Target, the antitoxin SocA-like Panacea domain-containing protein: MSKKYYFENVDELVQHLIFKYKELSPLKLQKSLYFLFAFYAGNYQISEEQGVAESDYDYPKYLFKADFEAWTYGPVIRHVYDKNKKDEYMAKEFNFEGNENSEISKFIDDVSEMIMAKSDFALVDRSHDDKAWKDAIAIGNSSPMSEEVIANEYKELFKNMG

Starting design, a 64-residue minibinder: MTLEEIIEKLQKLLDEGDIEGIKENAEVFIAILVGYYPDELSNEQLEAAYQMYEKTRKKVRENQ

A model of the two together, with the target as the first chain:
């Protein structure tokens, strides 16, 4: 059966990030999740749009189910915010086996390293440029953000970069 | 430090043009703001935070 989401539960990714980054701030956790989701989804849509047959090889459409809400400091998954605030997560490495999983592991490492290198304010500033957040925050604080709007925006962003 | 205190401190730094102070205290501002659920802040507090964020953002971008 094809999976729509690579991680069946975003908590698996959260615990993996906590395993890899001993001092992962609440802000960096949320922005890592957001940019990982957005970059993955945008790249998937680029591959699908180009019609390459290999783009259909078992890769899920999304890295995880994106339940982002638009908060004042950018996109937030409320469930993750709640559990992290209650100290309910454990450091637990995710098992990436197989060629496709190795590519996703490297993708996660590459994006996460870029995020960890930036200040919290810079990450907030960057996330506020995104249409998916702007549209949602204009409706009201904590309004849900659309997976498809995020994905389409990052597809167009990547097309314009190169 | 309270949300109001960091907003006041950022305003002072903006008035002084202290770019490095602004950058450092922008991080403190985000850390304080992240500590709140959206419904824990009044509309007045949210508006004040948003206005200070935009002033800070504009100043930081001007000095990149």
């Amino acid at each position: 059966m094809s999976k729509k989401y690579y991680f069946e539960n975003v908590d698996e990714l959260v615990q993996h990030l906590i395993f890899k980054y001993k001092e992962l701030s609440p802000l960096k956790l949320q922005k890592s999740l957001y940019f990982l989701f957005a970059f993955y989804a945008g790249n998937y849509q680029i591959s699908e749009e180009q019609g390459v047959a290999e783009s259909d090889y078992d890769y899920p459409k999304y890295l995880f189910k994106a339940d982002f809400e638009a908060w004042t400091y950018g996109p937030v998954i409320r469930h993750v915010y709640d559990k992290n605030k209650k100290d309910e997560y454990m450091a637990k490495e995710f098992n990436f086996e197989g060629n496709e999983n190795s590519e996703i592991s490297k993708f996660i490492d590459d994006v996460s390293e870029m995020i960890m290198a930036k200040s919290d304010f810079a990450l907030v500033d960057r996330s506020h440029d995104d249409k998916a957040w702007k549209d949602a925050i204009a409706i009201g604080n904590s309004s849900p953000m659309s997976e498809e709007v995020i994905a389409n925006e990052y597809k167009e962003l990547f097309k314009n970069m190169g | 430090m309270t949300l109001e205190e960091i907003i006041e401190k950022l305003q002072k730094l903006l008035d002084e043009g202290d770019i490095e102070g602004i950058k450092e205290n922008a991080e403190v501002f985000i850390a304080i703001l992240v500590g709140y659920y959206p419904d824990e802040l009044s509309n007045e507090q949210l508006e004040a935070a948003y206005q200070m964020y935009e002033k800070t953002r504009k100043k930081v971008r001007e000095n990149q």

The site on the target combined nonpolar and aromatic side chains (Leu27, Trp71, Tyr73, Tyr81, Phe121, Val124) with polar and charged ones (Asp82, Lys85, Asp125, His128, Asp129). The binder met it with helices 2 and 3 and the loop between them. All structures and binding effects here came from computation, not measurement.

The first mutant had serine in place of Glu27, which hydrogen-bonded to target Ser119 and the backbone of Asp120 and Phe121, and isoleucine in place of Gly35, whose backbone bonded to target Lys85. The complex was predicted to be far less stable than with the starting design. No reliable pose emerged, and neither mutation could be singled out.

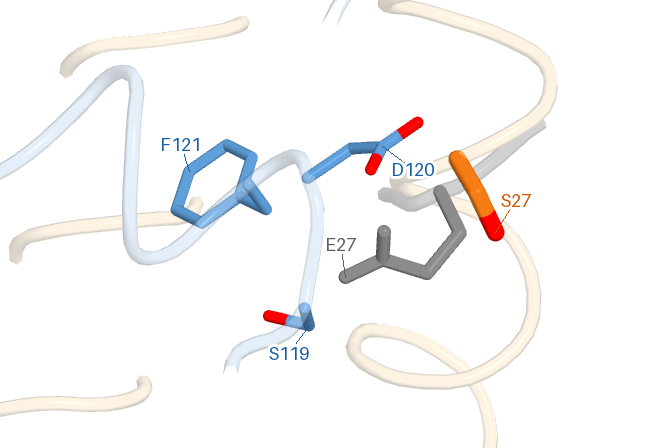
Serine (orange) in place of Glu27 (gray), laid onto the earlier pose, with target Ser119, Asp120 and Phe121 (blue). Only one of the repeated predictions is pictured each time, with dashes for its possible hydrogen bonds; the discussion ignores those that don't recur across predictions.

Next came isoleucine in place of Arg61, a helix 3 residue salt-bridged to target Asp125 and Asp129. Per the model, this probably lowered affinity sharply. Ile61 made no lasting contact, and binder Glu27 lost its hydrogen bonds. The acidic pair apparently needed a positive partner here.

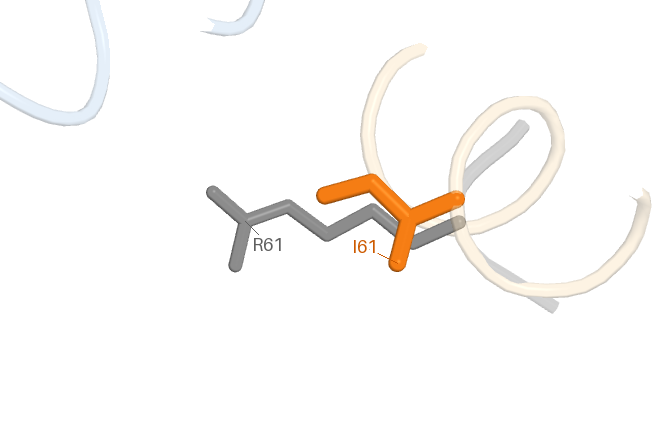
Isoleucine in place of Arg61, with the old binder laid onto the new pose and no target residue near enough to draw.

Leucine went in place of Ala26, which touched target Phe121, and tyrosine in place of Arg57, which paired with target Asp125 and Asp129. Given both, the mutant was expected to fall far short of the current lead. It could not be placed confidently; crowding or the lost charge may have been responsible.

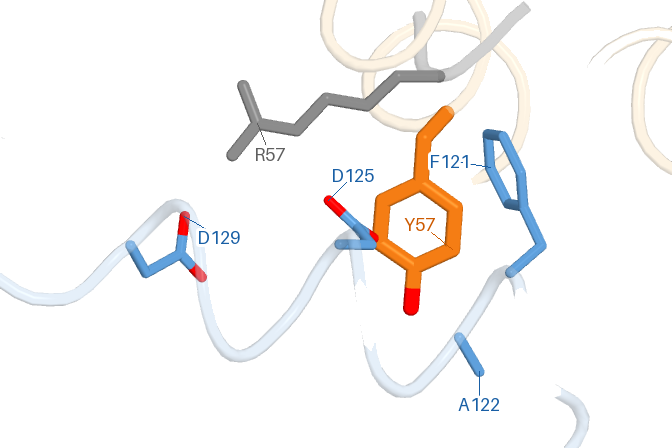
Tyrosine in place of Arg57, laid onto the earlier pose, near target Phe121, Asp125 and Asp129.

Another mutant carried isoleucine in place of Val34, leucine in place of Pro38 and asparagine in place of Tyr53. The valine had rested on target Leu27 and Tyr73, the proline on Trp71, and the tyrosine on Phe121, Val124 and His128. The computed call was a large loss, with no dependable structure to explain it.

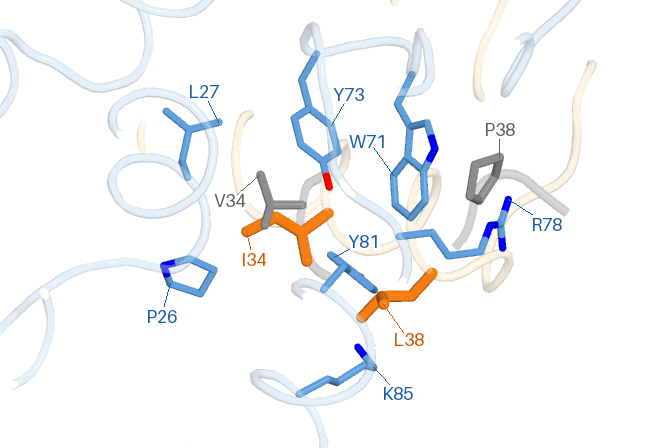
Isoleucine and leucine in place of Val34 and Pro38, laid onto the earlier pose, near target Leu27, Trp71 and Tyr73.

Isoleucine in place of Ala26, alanine in place of Glu27 and arginine in place of Tyr53 all altered side chains that touched target Phe121. Together they seemed to diminish predicted affinity greatly. The pose was uncertain, so a disrupted fit around that ring remained a guess.

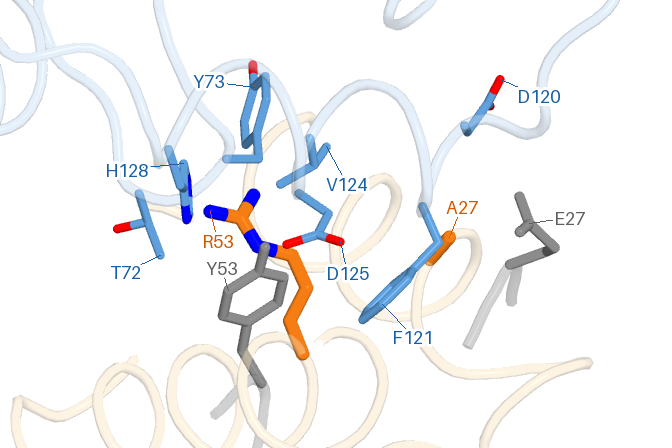
Arginine and alanine in place of Tyr53 and Glu27, laid onto the earlier pose, near target Asp120, Phe121 and His128.

Aspartate in place of Glu27 shortened the partner of target Ser119, while glutamate in place of Arg61 reversed the charge facing target Asp125 and Asp129. The prediction was logged as likely much looser than the current lead. Asp27 kept only a hydrogen bond to the target's Phe121 backbone, and Glu61 found no steady partner, plausibly repelled by the aspartates.

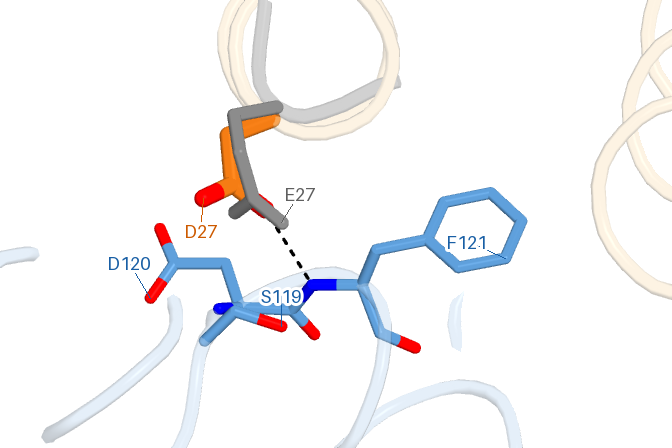
Aspartate in place of Glu27, with target Ser119, Asp120 and Phe121.

Tyrosine in place of Glu27 and threonine in place of Tyr53 changed neighbours of target Phe121. With them came lysine in place of Tyr37, a loop residue lying against target Tyr81, Asp82 and Lys85. The modelled complex was much less stable. Without a trustworthy pose, the cause stayed open.

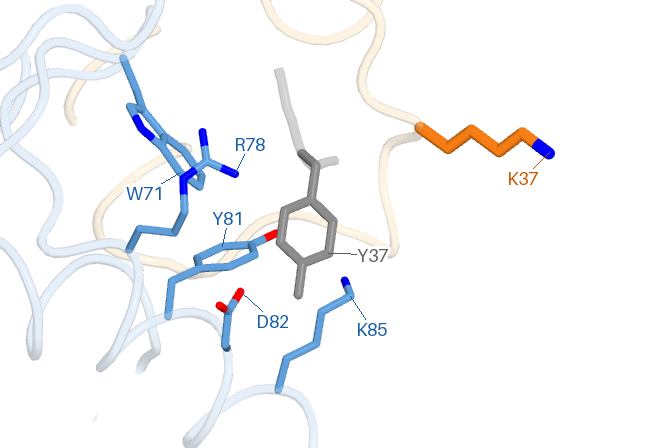
Lysine in place of Tyr37, laid onto the earlier pose, near target Tyr81, Asp82 and Lys85.

Glutamate was tried in place of Asp39, a loop residue with no lasting target contact. According to the model, this probably boosted affinity. Glu39 formed a salt bridge with target Arg78, presumably because the extra methylene brought its charge within reach. This mutant became the current lead.

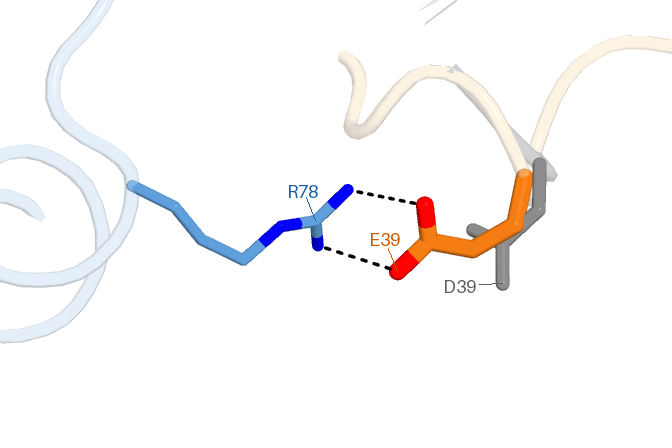
Glutamate in place of Asp39, with target Arg78.

On that background came aspartate in place of Val34, glutamine in place of Gly35 and asparagine in place of Tyr53. The valine had touched target Pro26, Leu27 and Tyr73, the glycine Lys85, and the tyrosine Phe121, Val124, Asp125 and His128. The mutant was expected to surpass the current lead, and all three mutations were kept. Asp34 hydrogen-bonded to target Tyr73 and Asn53 to target His128, Gln35 retained the backbone bond, and binder Arg57 gained contacts. These interactions may have outweighed the lost packing.

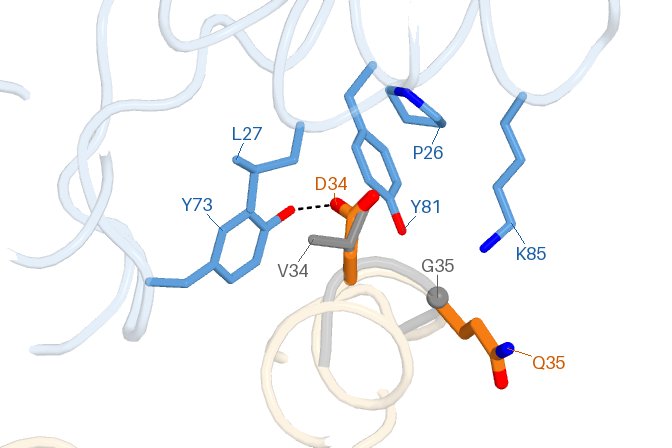
Aspartate and glutamine in place of Val34 and Gly35, with target Leu27, Tyr73, Tyr81 and Lys85.

Valine then returned in place of Asp34, the hydrogen-bond partner of target Tyr73. The predicted binding call was a heavy loss. No convincing pose remained, suggesting that the aspartate helped anchor this version of the binder.

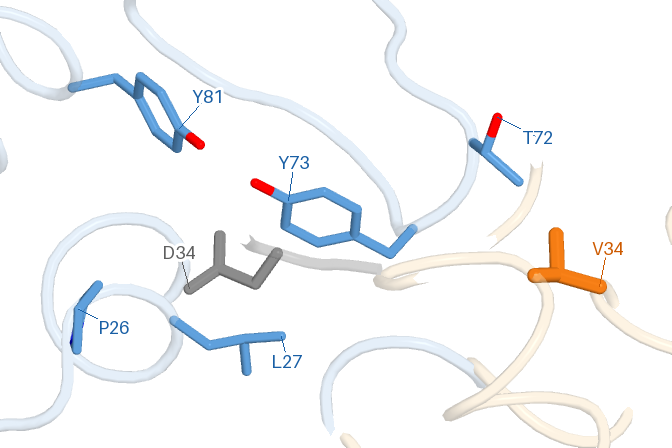
Valine in place of Asp34, laid onto the earlier pose, near target Leu27, Tyr73 and Tyr81.

Helix 3 received isoleucine in place of Asn53, which bonded to target His128, and leucine in place of Val60, which touched target Phe121. The pair seemed to enhance modelled affinity and was carried forward. Ile53 nestled against target Thr72, Tyr73, Phe121 and His128, Leu60 stayed on target Phe121, and binder Glu54 picked up a hydrogen bond to the histidine. Better nonpolar burial was a likely reason, though neither mutation was tested alone.

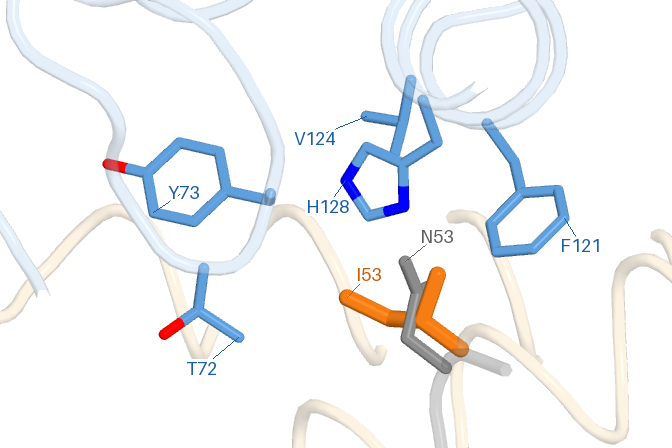
Isoleucine in place of Asn53, with target Thr72, Tyr73, Phe121 and His128.

Valine in place of Asp34, beside target Tyr73, was now combined with isoleucine in place of Tyr37, which touched target Tyr81 and Lys85 and bonded to Asp82. Predicted binding was entered as likely on par with the current lead, which was retained. Val34 lay against target Leu27 and Tyr73, and Ile37 against target Trp71 and Tyr81. Either Ile37 or the revised helix 3 may have made the aspartate dispensable.

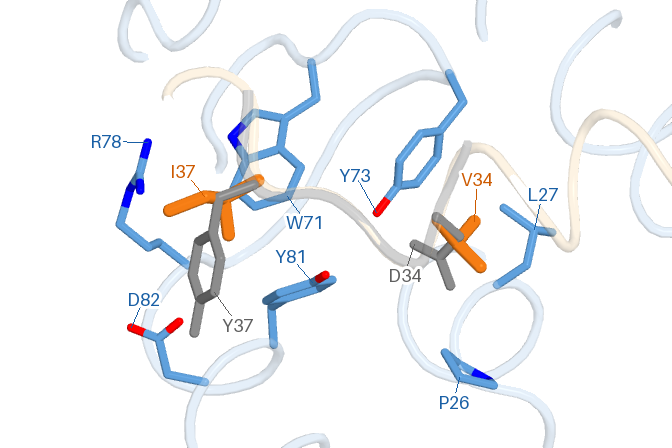
Isoleucine and valine in place of Tyr37 and Asp34, with target Leu27, Trp71, Tyr73 and Tyr81.

Isoleucine went in place of Asp34, which bonded to target Tyr73, and leucine in place of Gln35, whose backbone bonded to target Lys85. With these, the complex was computed to be far less stable. Its pose was unresolved; the end of helix 2 may have had little room for bulky nonpolar groups.

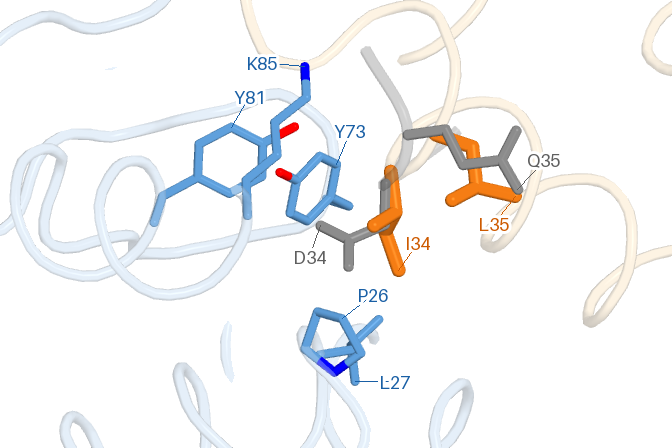
Isoleucine and leucine in place of Asp34 and Gln35, with target Leu27, Tyr73 and Lys85.

Tyrosine in place of Ile53, which sat against target Tyr73 and Phe121, came with lysines in place of Arg57 and Arg61, both salt-bridged to target Asp125 and Asp129. Per the model, these probably lowered affinity. Tyr53 hydrogen-bonded to target Asp125 and His128, but Lys57 bridged only to that aspartate and Lys61 merely grazed it. Binder Asp34 and Glu54 also lost hydrogen bonds. The thinner polar network was a possible cause.

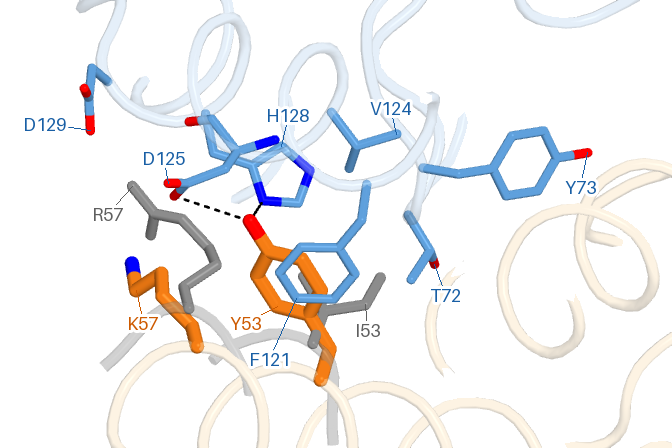
Tyrosine and lysine in place of Ile53 and Arg57, with target Phe121, Asp125, His128 and Asp129.

Alanine in place of Leu33 trimmed a helix 2 side chain resting on target Tyr73. This mutant was expected to roughly equal the current lead and was not adopted. Ala33 only brushed the ring, while binder Asp34 traded its Tyr73 hydrogen bond for one to the target's Leu27 backbone, perhaps compensating.

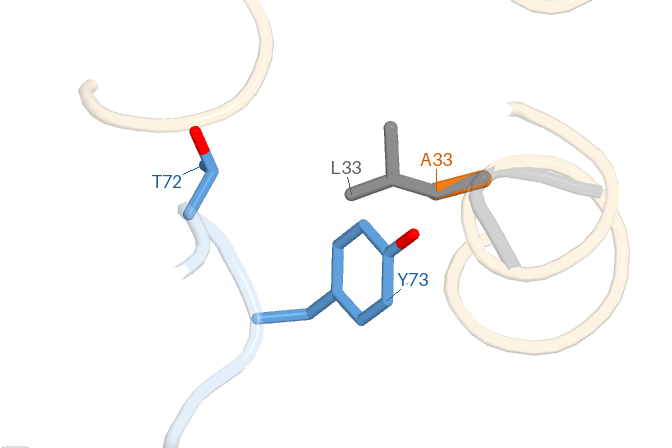
Alanine in place of Leu33, with target Thr72 and Tyr73.

Arginine went in place of Tyr37, which bonded to target Asp82, and lysine in place of Arg61, the partner of target Asp125 and Asp129. The computed call was essentially no change, so the current lead stood. Lys61 kept the salt bridges this time. Arg37 paired with target Asp82 and touched Trp71 and Tyr81, but repulsion from target Arg78 and Lys85 may have cancelled any benefit.

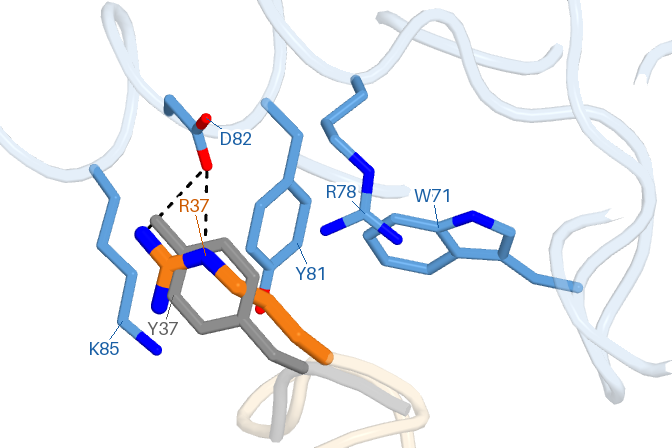
Arginine in place of Tyr37, with target Trp71, Arg78, Tyr81, Asp82 and Lys85.

The best design overall carried Asp34, Gln35, Glu39, Ile53 and Leu60. It had a confidently modelled interface and was predicted to bind far better than the start.

Its sequence: MTLEEIIEKLQKLLDEGDIEGIKENAEVFIAILDQYYPEELSNEQLEAAYQMIEKTRKKLRENQ

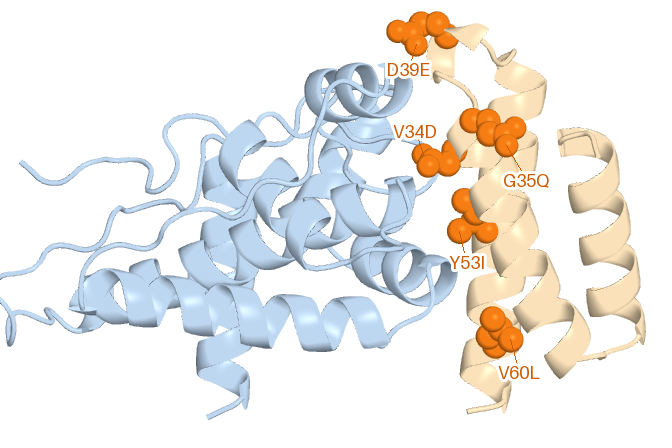
The final complex, with the target pale blue, the binder pale orange and side chains differing from the start as orange spheres.

The predictions favored a binder with positive charge facing target Asp125 and Asp129: arginine at 57, and arginine or lysine at 61. Around target Phe121 they favored nonpolar packing, with Ile53 and Leu60 together alongside the unchanged Ala26 and Ile30. Glutamate suited binder position 27, by target Ser119, and position 39, by target Arg78. Aspartate suited position 34, although valine served in some backgrounds, and positions 33 and 37 tolerated some change. The predictions argued against a nonpolar or acidic residue at 61 and, on evidence from combined mutations only, against bulky nonpolar groups at 26 or 35, isoleucine at 34, and replacing Glu27 or Arg57.